# Binder variants against a TPM domain-containing protein

The target is a TPM domain-containing protein from Alphaproteobacteria.

Target sequence: MPARCVAIAPLLLAACSLQSAATPVAQRPDGPVLDEADVFAPEAEAALDQDLTEYWRTSGVALVVFTDASLGGESIEHVANETFNEWGIGDETTKCGLLVLVAPAERTVRIEVGLGLEGDVSDVRAKRIIENAMIPLYRAGDIAGGTLAGVEELKRAAPNPPQCREGAPRDPA

Starting binder sequence: QDEDDEGRNSRAVDVFRINSRAGKRELLEGLLARAKATLPSASPSARLRKEAAIRLIEADMREHGFI

Computed backbone of the complex, before any changes:
């Protein structure tokens, strides 16, 4: 094999970089839960979906849970930011969105917080929710349980934030 | 402060420092089986991500002697 195979390797790395810049974002789900890593039993996934839909309806907070099959070589910070923006998480006016991104294959988790909720869920608070409520369960092998614990702590941090109310749906009349 | 010293901002690593070898094997085997089972029906972009997950999980399992 001539030296040309070595030159192809750098071009493949560049192509991977272009892929991560353009297309690694998963397709937006219809509801608040995308369990791409299949960590929830079907009944638990449906219950979480219903719970987060009700939380959105009553508080105006769009809390999305995404279990990612793979980050594709990207940092979780990059994928979370790209997903948050690409899916348009949170009302466009109130910016009351939250994303819980779990990547079990890479063994990492991140909470992305919309601008409308930075007062309720500060960076320090989000980090403490991960470290105190989520990681202990993840270390015990309970990925679903750790994710649910994080969701509950986020809801406790922002149970009914008044700045988010206008983003909640009104009666369909 | 105290959390920064203990966590060192390495939250990703702490998520999957599973407390036992048997538990780590069970997690990785489950993730691998589910990724393989859902791969044929995945969209093109999801397929790319699942294929990367399978390679990562298999490499991790080989490193630990699970396969």
């Amino acid at each position: 094999m001539p030296a040309r195979c070595v030159a192809i390797a750098p071009l493949l790395l560049a192509a991977c970089s272009l892929q991560s810049a353009a297309t690694p974002v998963a397709q937006r789900p219809d509801g608040p839960v995308l369990d791409e890593a299949d960590v929830f039993a079907p009944e638990a996934e449906a219950a979480l979906d219903q719970d987060l839909t009700e939380y959105w309806r009553t508080s105006g907070v769009a809390l999305v849970v995404f279990t990612d099959a793979s980050l594709g070589g990207e940092s979780i910070e990059h994928v979370a930011n790209e997903t948050f923006n690409e899916w348009g998480i949170g009302d466009e006016t109130t910016k009351c969105g939250l994303l819980v991104l779990v990547a079990p294959a890479e063994r990492t988790v991140r909470i992305e917080v919309g601008l409308g909720l930075e007062g309720d869920v500060s960076d320090v608070r989000a980090k403490r929710i991960i470290e105190n409520a989520m990681i202990p369960l993840y270390r015990a092998g309970d990925i679903a349980g750790g994710t649910l614990a994080g969701v509950e702590e986020l809801k406790r941090a922002a149970p009914n934030p008044p700045q988010c109310r206008e983003g909640a749906p009104r009666d369909p009349a | 402060q105290d959390e920064d010293d203990e966590g060192r901002n390495s939250r990703a690593v702490d998520v999957f420092r599973i407390n036992s070898r048997a538990g780590k094997r069970e997690l990785l085997e489950g993730l691998l089986a589910r990724a393989k089972a859902t791969l044929p029906s995945a969209s093109p972009s999801a397929r790319l991500r699942k294929e990367a997950a399978i390679r990562l999980i298999e490499a991790d399992m080989r490193e630990h002697g699970f396969i």

All structures and shifts in binding described here are computed, not measured.

## The binder's helices and loops

Trial 1. In the starting binder, the initial reference, Arg11 lies near the target's like-charged Arg110 and Lys127, and Arg17 grazes target Arg139. Binder Arg49, in helix 3, forms salt bridges with target Glu36 and Asp68. Would p.Arg11Tyr/p.Arg17Gln/p.Arg49Met make the complex more or less stable?

Prediction: Less stable. No reliable binding pose emerges. Uncharged methionine cannot keep the salt bridges, a plausible cost, although the other changes may contribute.

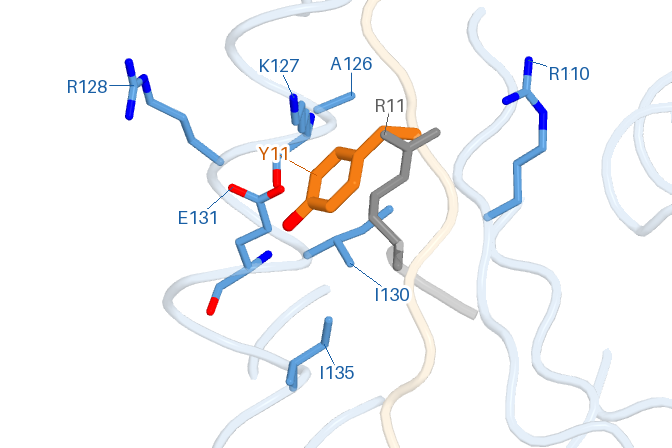
Binder p.Arg11Tyr overlaid on the reference pose, with the old side chain gray, the new one orange, and target residues including Arg110 and Lys127 blue. The close-ups each come from a single predicted structure, whose polar contacts are dashed; some don't hold up in repeat predictions, and the text doesn't count them.

Trial 2. Binder Ala53, in helix 3, rests against target Ser70. Can p.Ala53Gln be regarded as beneficial for engaging the target?

Prediction: No, it is detrimental. The binder's placement becomes uncertain. The helix probably sits too close to this target loop to accommodate a longer side chain.

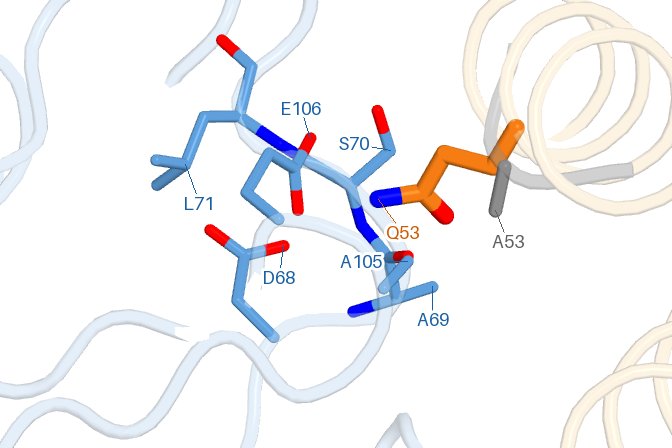
Binder p.Ala53Gln overlaid on the reference pose, with target Asp68, Ala69 and Ser70.

Trial 3. In the binder's loops, Asp4 has no steady partner, while Phe16 nestles against target Pro104, Arg107 and Ile143. Is p.Asp4Tyr/p.Phe16Glu worth pursuing for binding?

Prediction: No, it is expected to bind worse. Its contacts cannot be assigned reliably. Putting a charge where an aromatic ring covered largely nonpolar surface is the likelier cause.

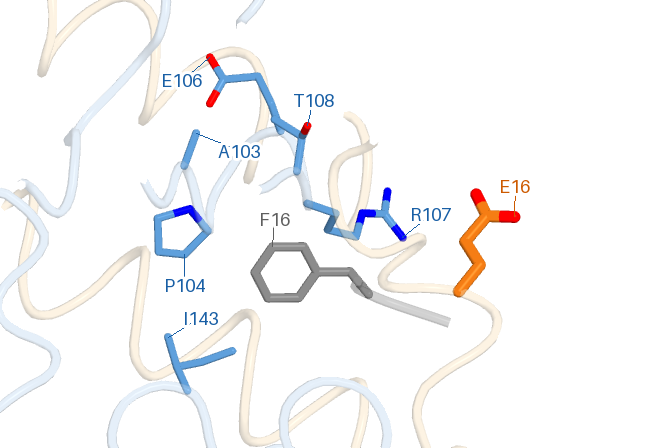
Binder p.Phe16Glu overlaid on the reference pose, with target Pro104, Arg107 and Ile143.

Trial 4. Binder Ala12 makes no lasting contact, while in helix 3 Ile57 touches target Ala105 and Asp60 pairs with target Arg107. With p.Ala12Glu/p.Ile57Ala/p.Asp60Phe, would the complex be more or less stable?

Prediction: Less stable. The bound arrangement is unresolved. Shrinking a hydrophobic side chain and removing a salt bridge could each loosen the helix's hold.

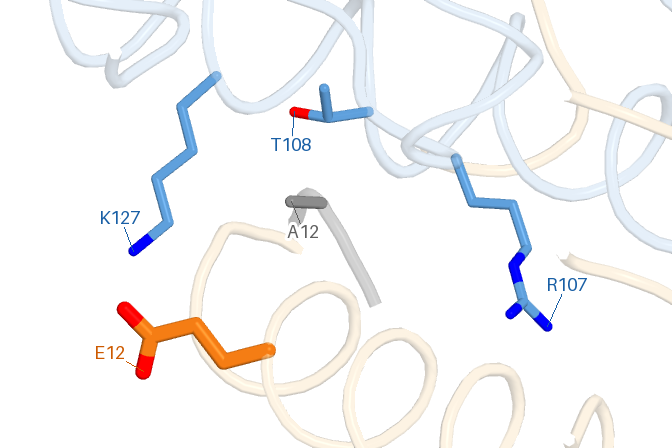
Binder p.Ala12Glu overlaid on the reference pose, with target Arg107, Thr108 and Lys127.

Trial 5. Binder Phe16 covers target Pro104, Arg107 and Ile143; binder Ala52 brushes target Ser70, and neighbouring Ala53 sits against it. Does p.Phe16Asp/p.Ala52Ser/p.Ala53Tyr benefit engagement?

Prediction: No, it is detrimental. There is no dependable pose, but an acid at binder position 16 and bulk at 53 echo earlier setbacks, making both suspects.

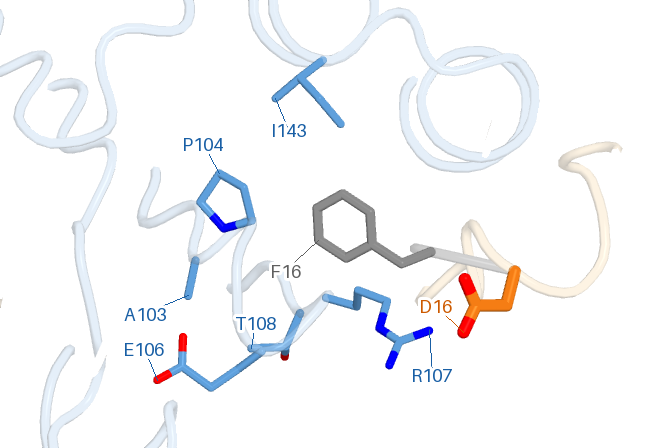
Binder p.Phe16Asp overlaid on the reference pose, with target Pro104, Arg107 and Ile143.

## The binder's strand and helix 2

Trial 6. Asp14, on the binder's strand, leans on target Ile135, and Leu27, in helix 2, meets target Ile143. Is p.Asp14Arg/p.Leu27Phe worth pursuing?

Prediction: Yes, modelled binding is far better, and this variant becomes the reference. Binder Arg14 forms a salt bridge with target Glu131, lies along Ile130 and Ile135, and bonds backbone to backbone with Val109. Binder Phe27 spreads over target Pro104, Arg107, Gly141 and Ile143. Binder Val13 and Asn19 also gain packing against target Ile76 and Arg139, respectively. Complementary charge and broader nonpolar contact may both help; neither change is tested alone.

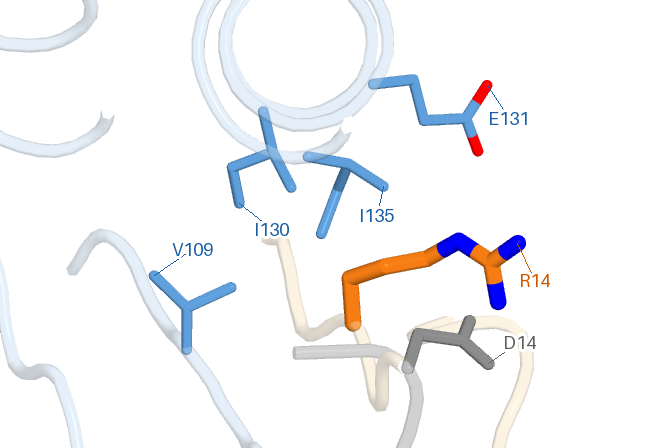
Binder p.Asp14Arg, with the old binder overlaid on the new pose, and target Val109, Ile130, Glu131 and Ile135.

Trial 7. Binder Lys24, in helix 2, holds its positive charge close to target Arg107. If p.Lys24Leu went in, would the complex be more or less stable?

Prediction: More stable, and the change joins the reference. Leucine only skims target Arg107, so the gain probably comes from relieving repulsion rather than adding packing.

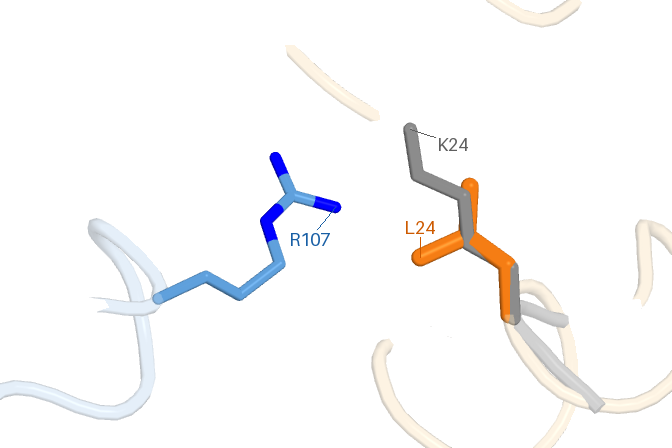
Binder p.Lys24Leu with target Arg107.

Trial 8. Binder Val13 contacts target Ile76, Glu77 and Arg110; binder Arg34 hydrogen-bonds to the backbone of target Asp38; and binder Ile57 meets target Ala105. Can p.Val13Met/p.Arg34Tyr/p.Ile57Phe be considered beneficial?

Prediction: No, it is strongly detrimental. The binder cannot be placed with confidence. Crowding by larger side chains, or loss of the arginine's hydrogen bond, could be responsible.

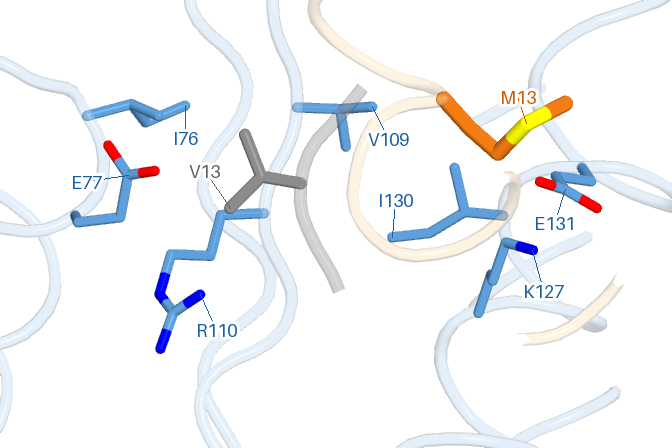
Binder p.Val13Met overlaid on the reference pose, with target Ile76, Glu77 and Arg110.

Trial 9. Binder Phe16 now sits among target Arg107, Thr108, Ile135, Tyr138 and Ile143, while binder Phe27 and Leu31 both touch target Pro104. Is p.Phe16Tyr/p.Phe27Arg/p.Leu31Pro worth pursuing?

Prediction: No, computed binding is far worse, with no trustworthy pose. Proline may disrupt helix 2, arginine may repel target Arg107, and tyrosine's hydroxyl may suit its surroundings poorly.

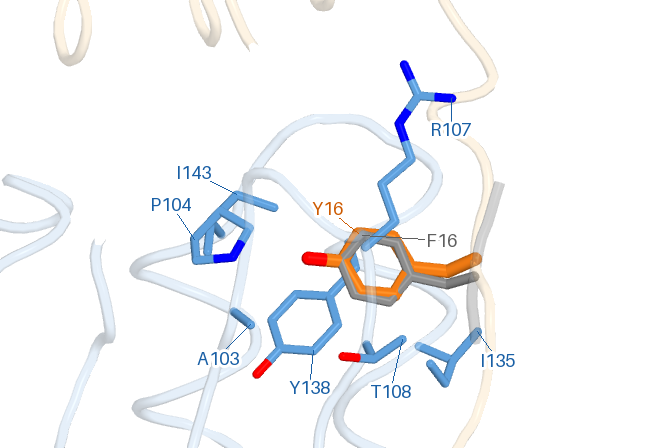
Binder p.Phe16Tyr with target Arg107, Ile135, Tyr138 and Ile143.

## The binder's helix 3 and its neighbours

Trial 10. Binder Leu31 touches target Pro104. Binder Arg49 pairs with target Glu36 and Asp68 and hydrogen-bonds to the target backbone at Pro24 and Ser70. Would p.Leu31Tyr/p.Arg49Ser leave the complex more or less stable?

Prediction: Much less stable. Binder Tyr31 adds contacts with target Ala37, Ala105 and the Ala69 backbone, but binder Ser49 hardly reaches the target, and Phe27 loses target Gly141. Losing arginine's polar network probably outweighs anything tyrosine offers.

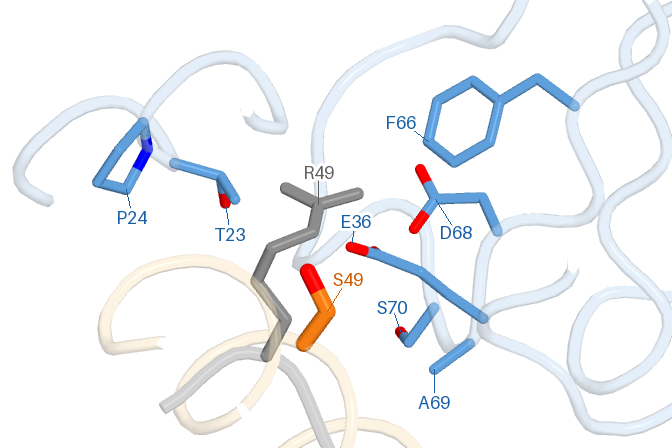
Binder p.Arg49Ser with target Pro24, Glu36, Asp68 and Ser70.

Trial 11. With binder Arg49 bridging target Glu36 and Asp68 in the reference, is p.Arg49Asn alone beneficial?

Prediction: No, it is detrimental. Asparagine hydrogen-bonds to target Asp68 and the Ser70 backbone, but the salt bridges disappear. This isolated change suggests that the acidic patch needs arginine's charge and reach.

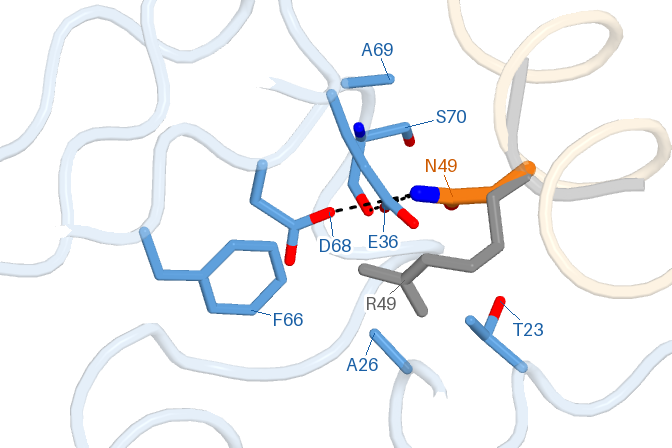
Binder p.Arg49Asn with target Glu36, Asp68 and Ser70.

Trial 12. Binder Arg34 engages target Asp38, binder Arg49 bridges target Glu36 and Asp68, and binder Ala53 now abuts target Ala69. Does p.Arg34Ile/p.Arg49Asn/p.Ala53His merit pursuit?

Prediction: No, it is expected to bind far worse, and its pose is uncertain. The drop exceeds that for p.Arg49Asn alone, suggesting an added cost from histidine's bulk, the loss of binder Arg34, or both.

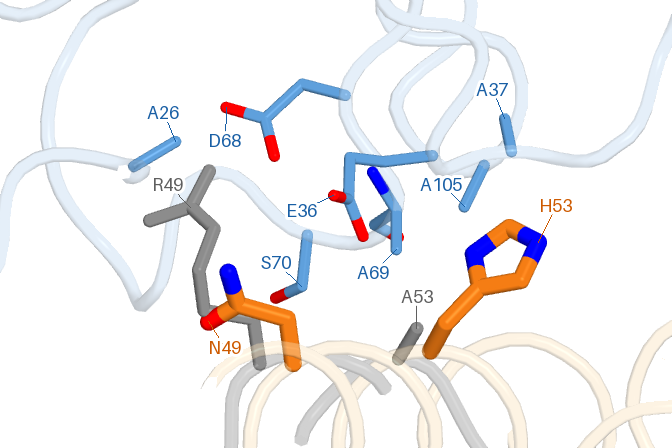
Binder p.Arg49Asn/p.Ala53His with target Glu36, Asp68, Ala69 and Ser70.

Trial 13. Binder Ala52 makes only glancing contact with target Ser70. Would p.Ala52Asn make the complex more or less stable?

Prediction: About equally stable, so the reference stays. Asparagine merely brushes target Thr23 and Ser70, consistent with a peripheral position that has room to spare.

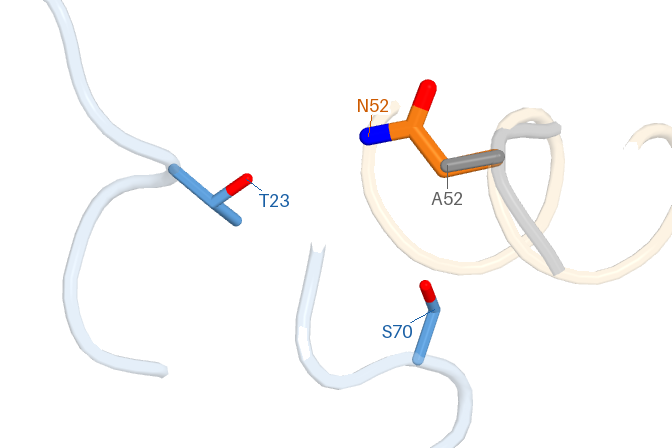
Binder p.Ala52Asn with target Thr23 and Ser70.

## The strand pairing and its surroundings

Trial 14. Binder Val13 lies against target Ile76, Glu77 and Arg110; binder Phe27 covers the patch around target Pro104; and binder Ala52 grazes target Ser70. Is p.Val13Ser/p.Phe27Tyr/p.Ala52Ser beneficial for engagement?

Prediction: Yes, it is beneficial, and all three changes enter the reference. New hydrogen bonds link binder Ser13 to target Glu77 and Arg110, binder Tyr27 to the target's Pro104 backbone, and binder Ser52 to target Ser70. Tyrosine also keeps most of the ring's packing. Hydroxyls finding nearby polar partners plausibly explain the gain, though their shares cannot be separated.

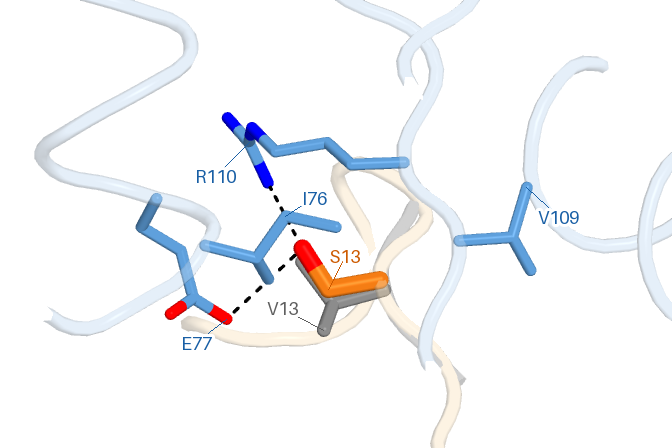
Binder p.Val13Ser with target Ile76, Glu77 and Arg110.

Trial 15. Binder Arg11, in helix 1, now touches target Asp123, and binder Ala12 bonds backbone to backbone with target Ile111. Is p.Arg11Gln/p.Ala12Leu worth pursuing?

Prediction: Not for binding, which is computed to be about unchanged; the reference stays. Binder Leu12 keeps the backbone bond and takes over target Asp123, while binder Gln11 meets target Lys127. Binder Asn19 loses a hydrogen bond to target Arg139. These exchanges appear to balance.

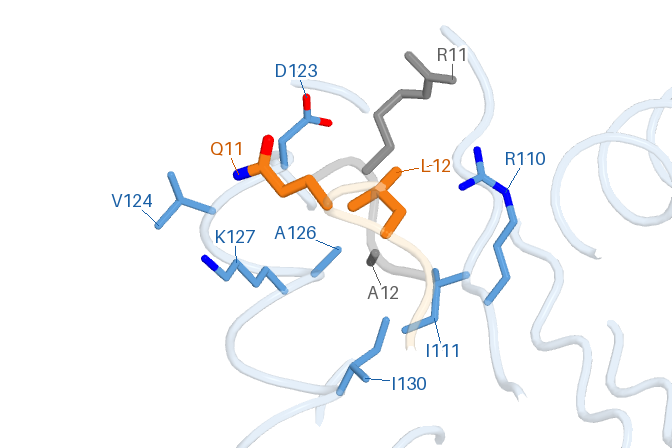
Binder p.Arg11Gln/p.Ala12Leu with target Ile111, Asp123 and Lys127.

Trial 16. Binder Ser13 hydrogen-bonds to target Glu77 and Arg110, binder Asn19 does so to target Arg139, and binder Leu31 contacts target Pro104. With p.Ser13Tyr/p.Asn19Trp/p.Leu31Phe, would the complex be more or less stable?

Prediction: Much less stable. Binder Trp19 and Phe31 touch more target surface, but Trp19 keeps only part of the hydrogen bonding to target Arg139. Binder Tyr13 bonds to target Val109 through the backbone while losing serine's partners, and binder Ala12 loses its bond to target Ile111. The large rings may push the strands out of alignment.

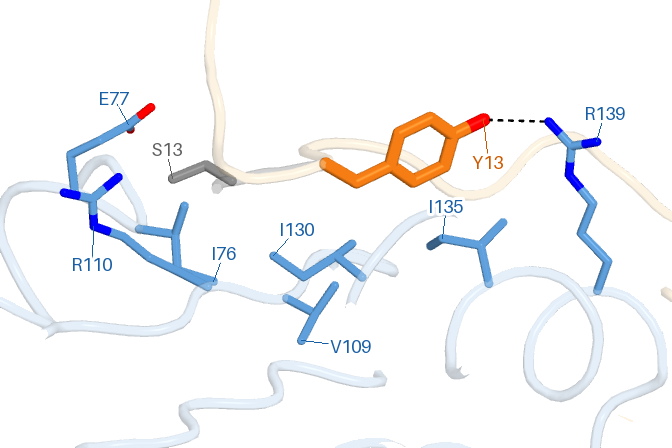
Binder p.Ser13Tyr with target Glu77, Val109 and Arg110.

## The whole interface

The best design comes from trial 14 and carries p.Val13Ser/p.Asp14Arg/p.Lys24Leu/p.Leu27Tyr/p.Ala52Ser. It is predicted to bind far better than the starting binder, with a confidently modelled interface.

Final binder sequence: QDEDDEGRNSRASRVFRINSRAGLREYLEGLLARAKATLPSASPSARLRKESAIRLIEADMREHGFI

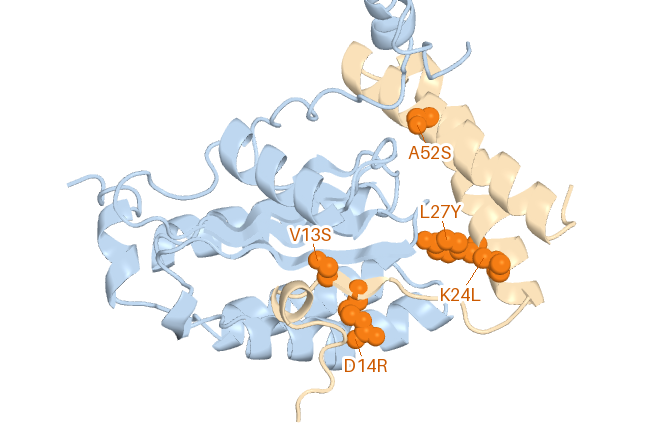
The final complex, with the target pale blue, the binder pale orange, and side chains differing from the start as orange spheres.

The predictions favour a binder whose positions 12, 14 and 16 pair through the backbone with target Ile111, Val109 and Arg107. Along this stretch they favour a small hydroxyl side chain at 13, arginine at 14 facing target Glu131, and phenylalanine at 16, followed by hydrogen-bonding asparagine at 19.

In the binder's helices, they favour an uncharged residue at 24, an aromatic ring at 27, arginine at 49 for target Glu36 and Asp68, and small residues at 52 and 53. Binder Leu31, Arg34, Ile57 and Asp60 are sensible to retain. The evidence is clearest at 24, 49 and 53, where single changes shift predicted binding; the other preferences rest on combined changes.

The predictions argue against acids at binder position 16, positive charge beside target Arg107, bulk at 53, and trading salt bridges or hydrogen bonds for larger rings.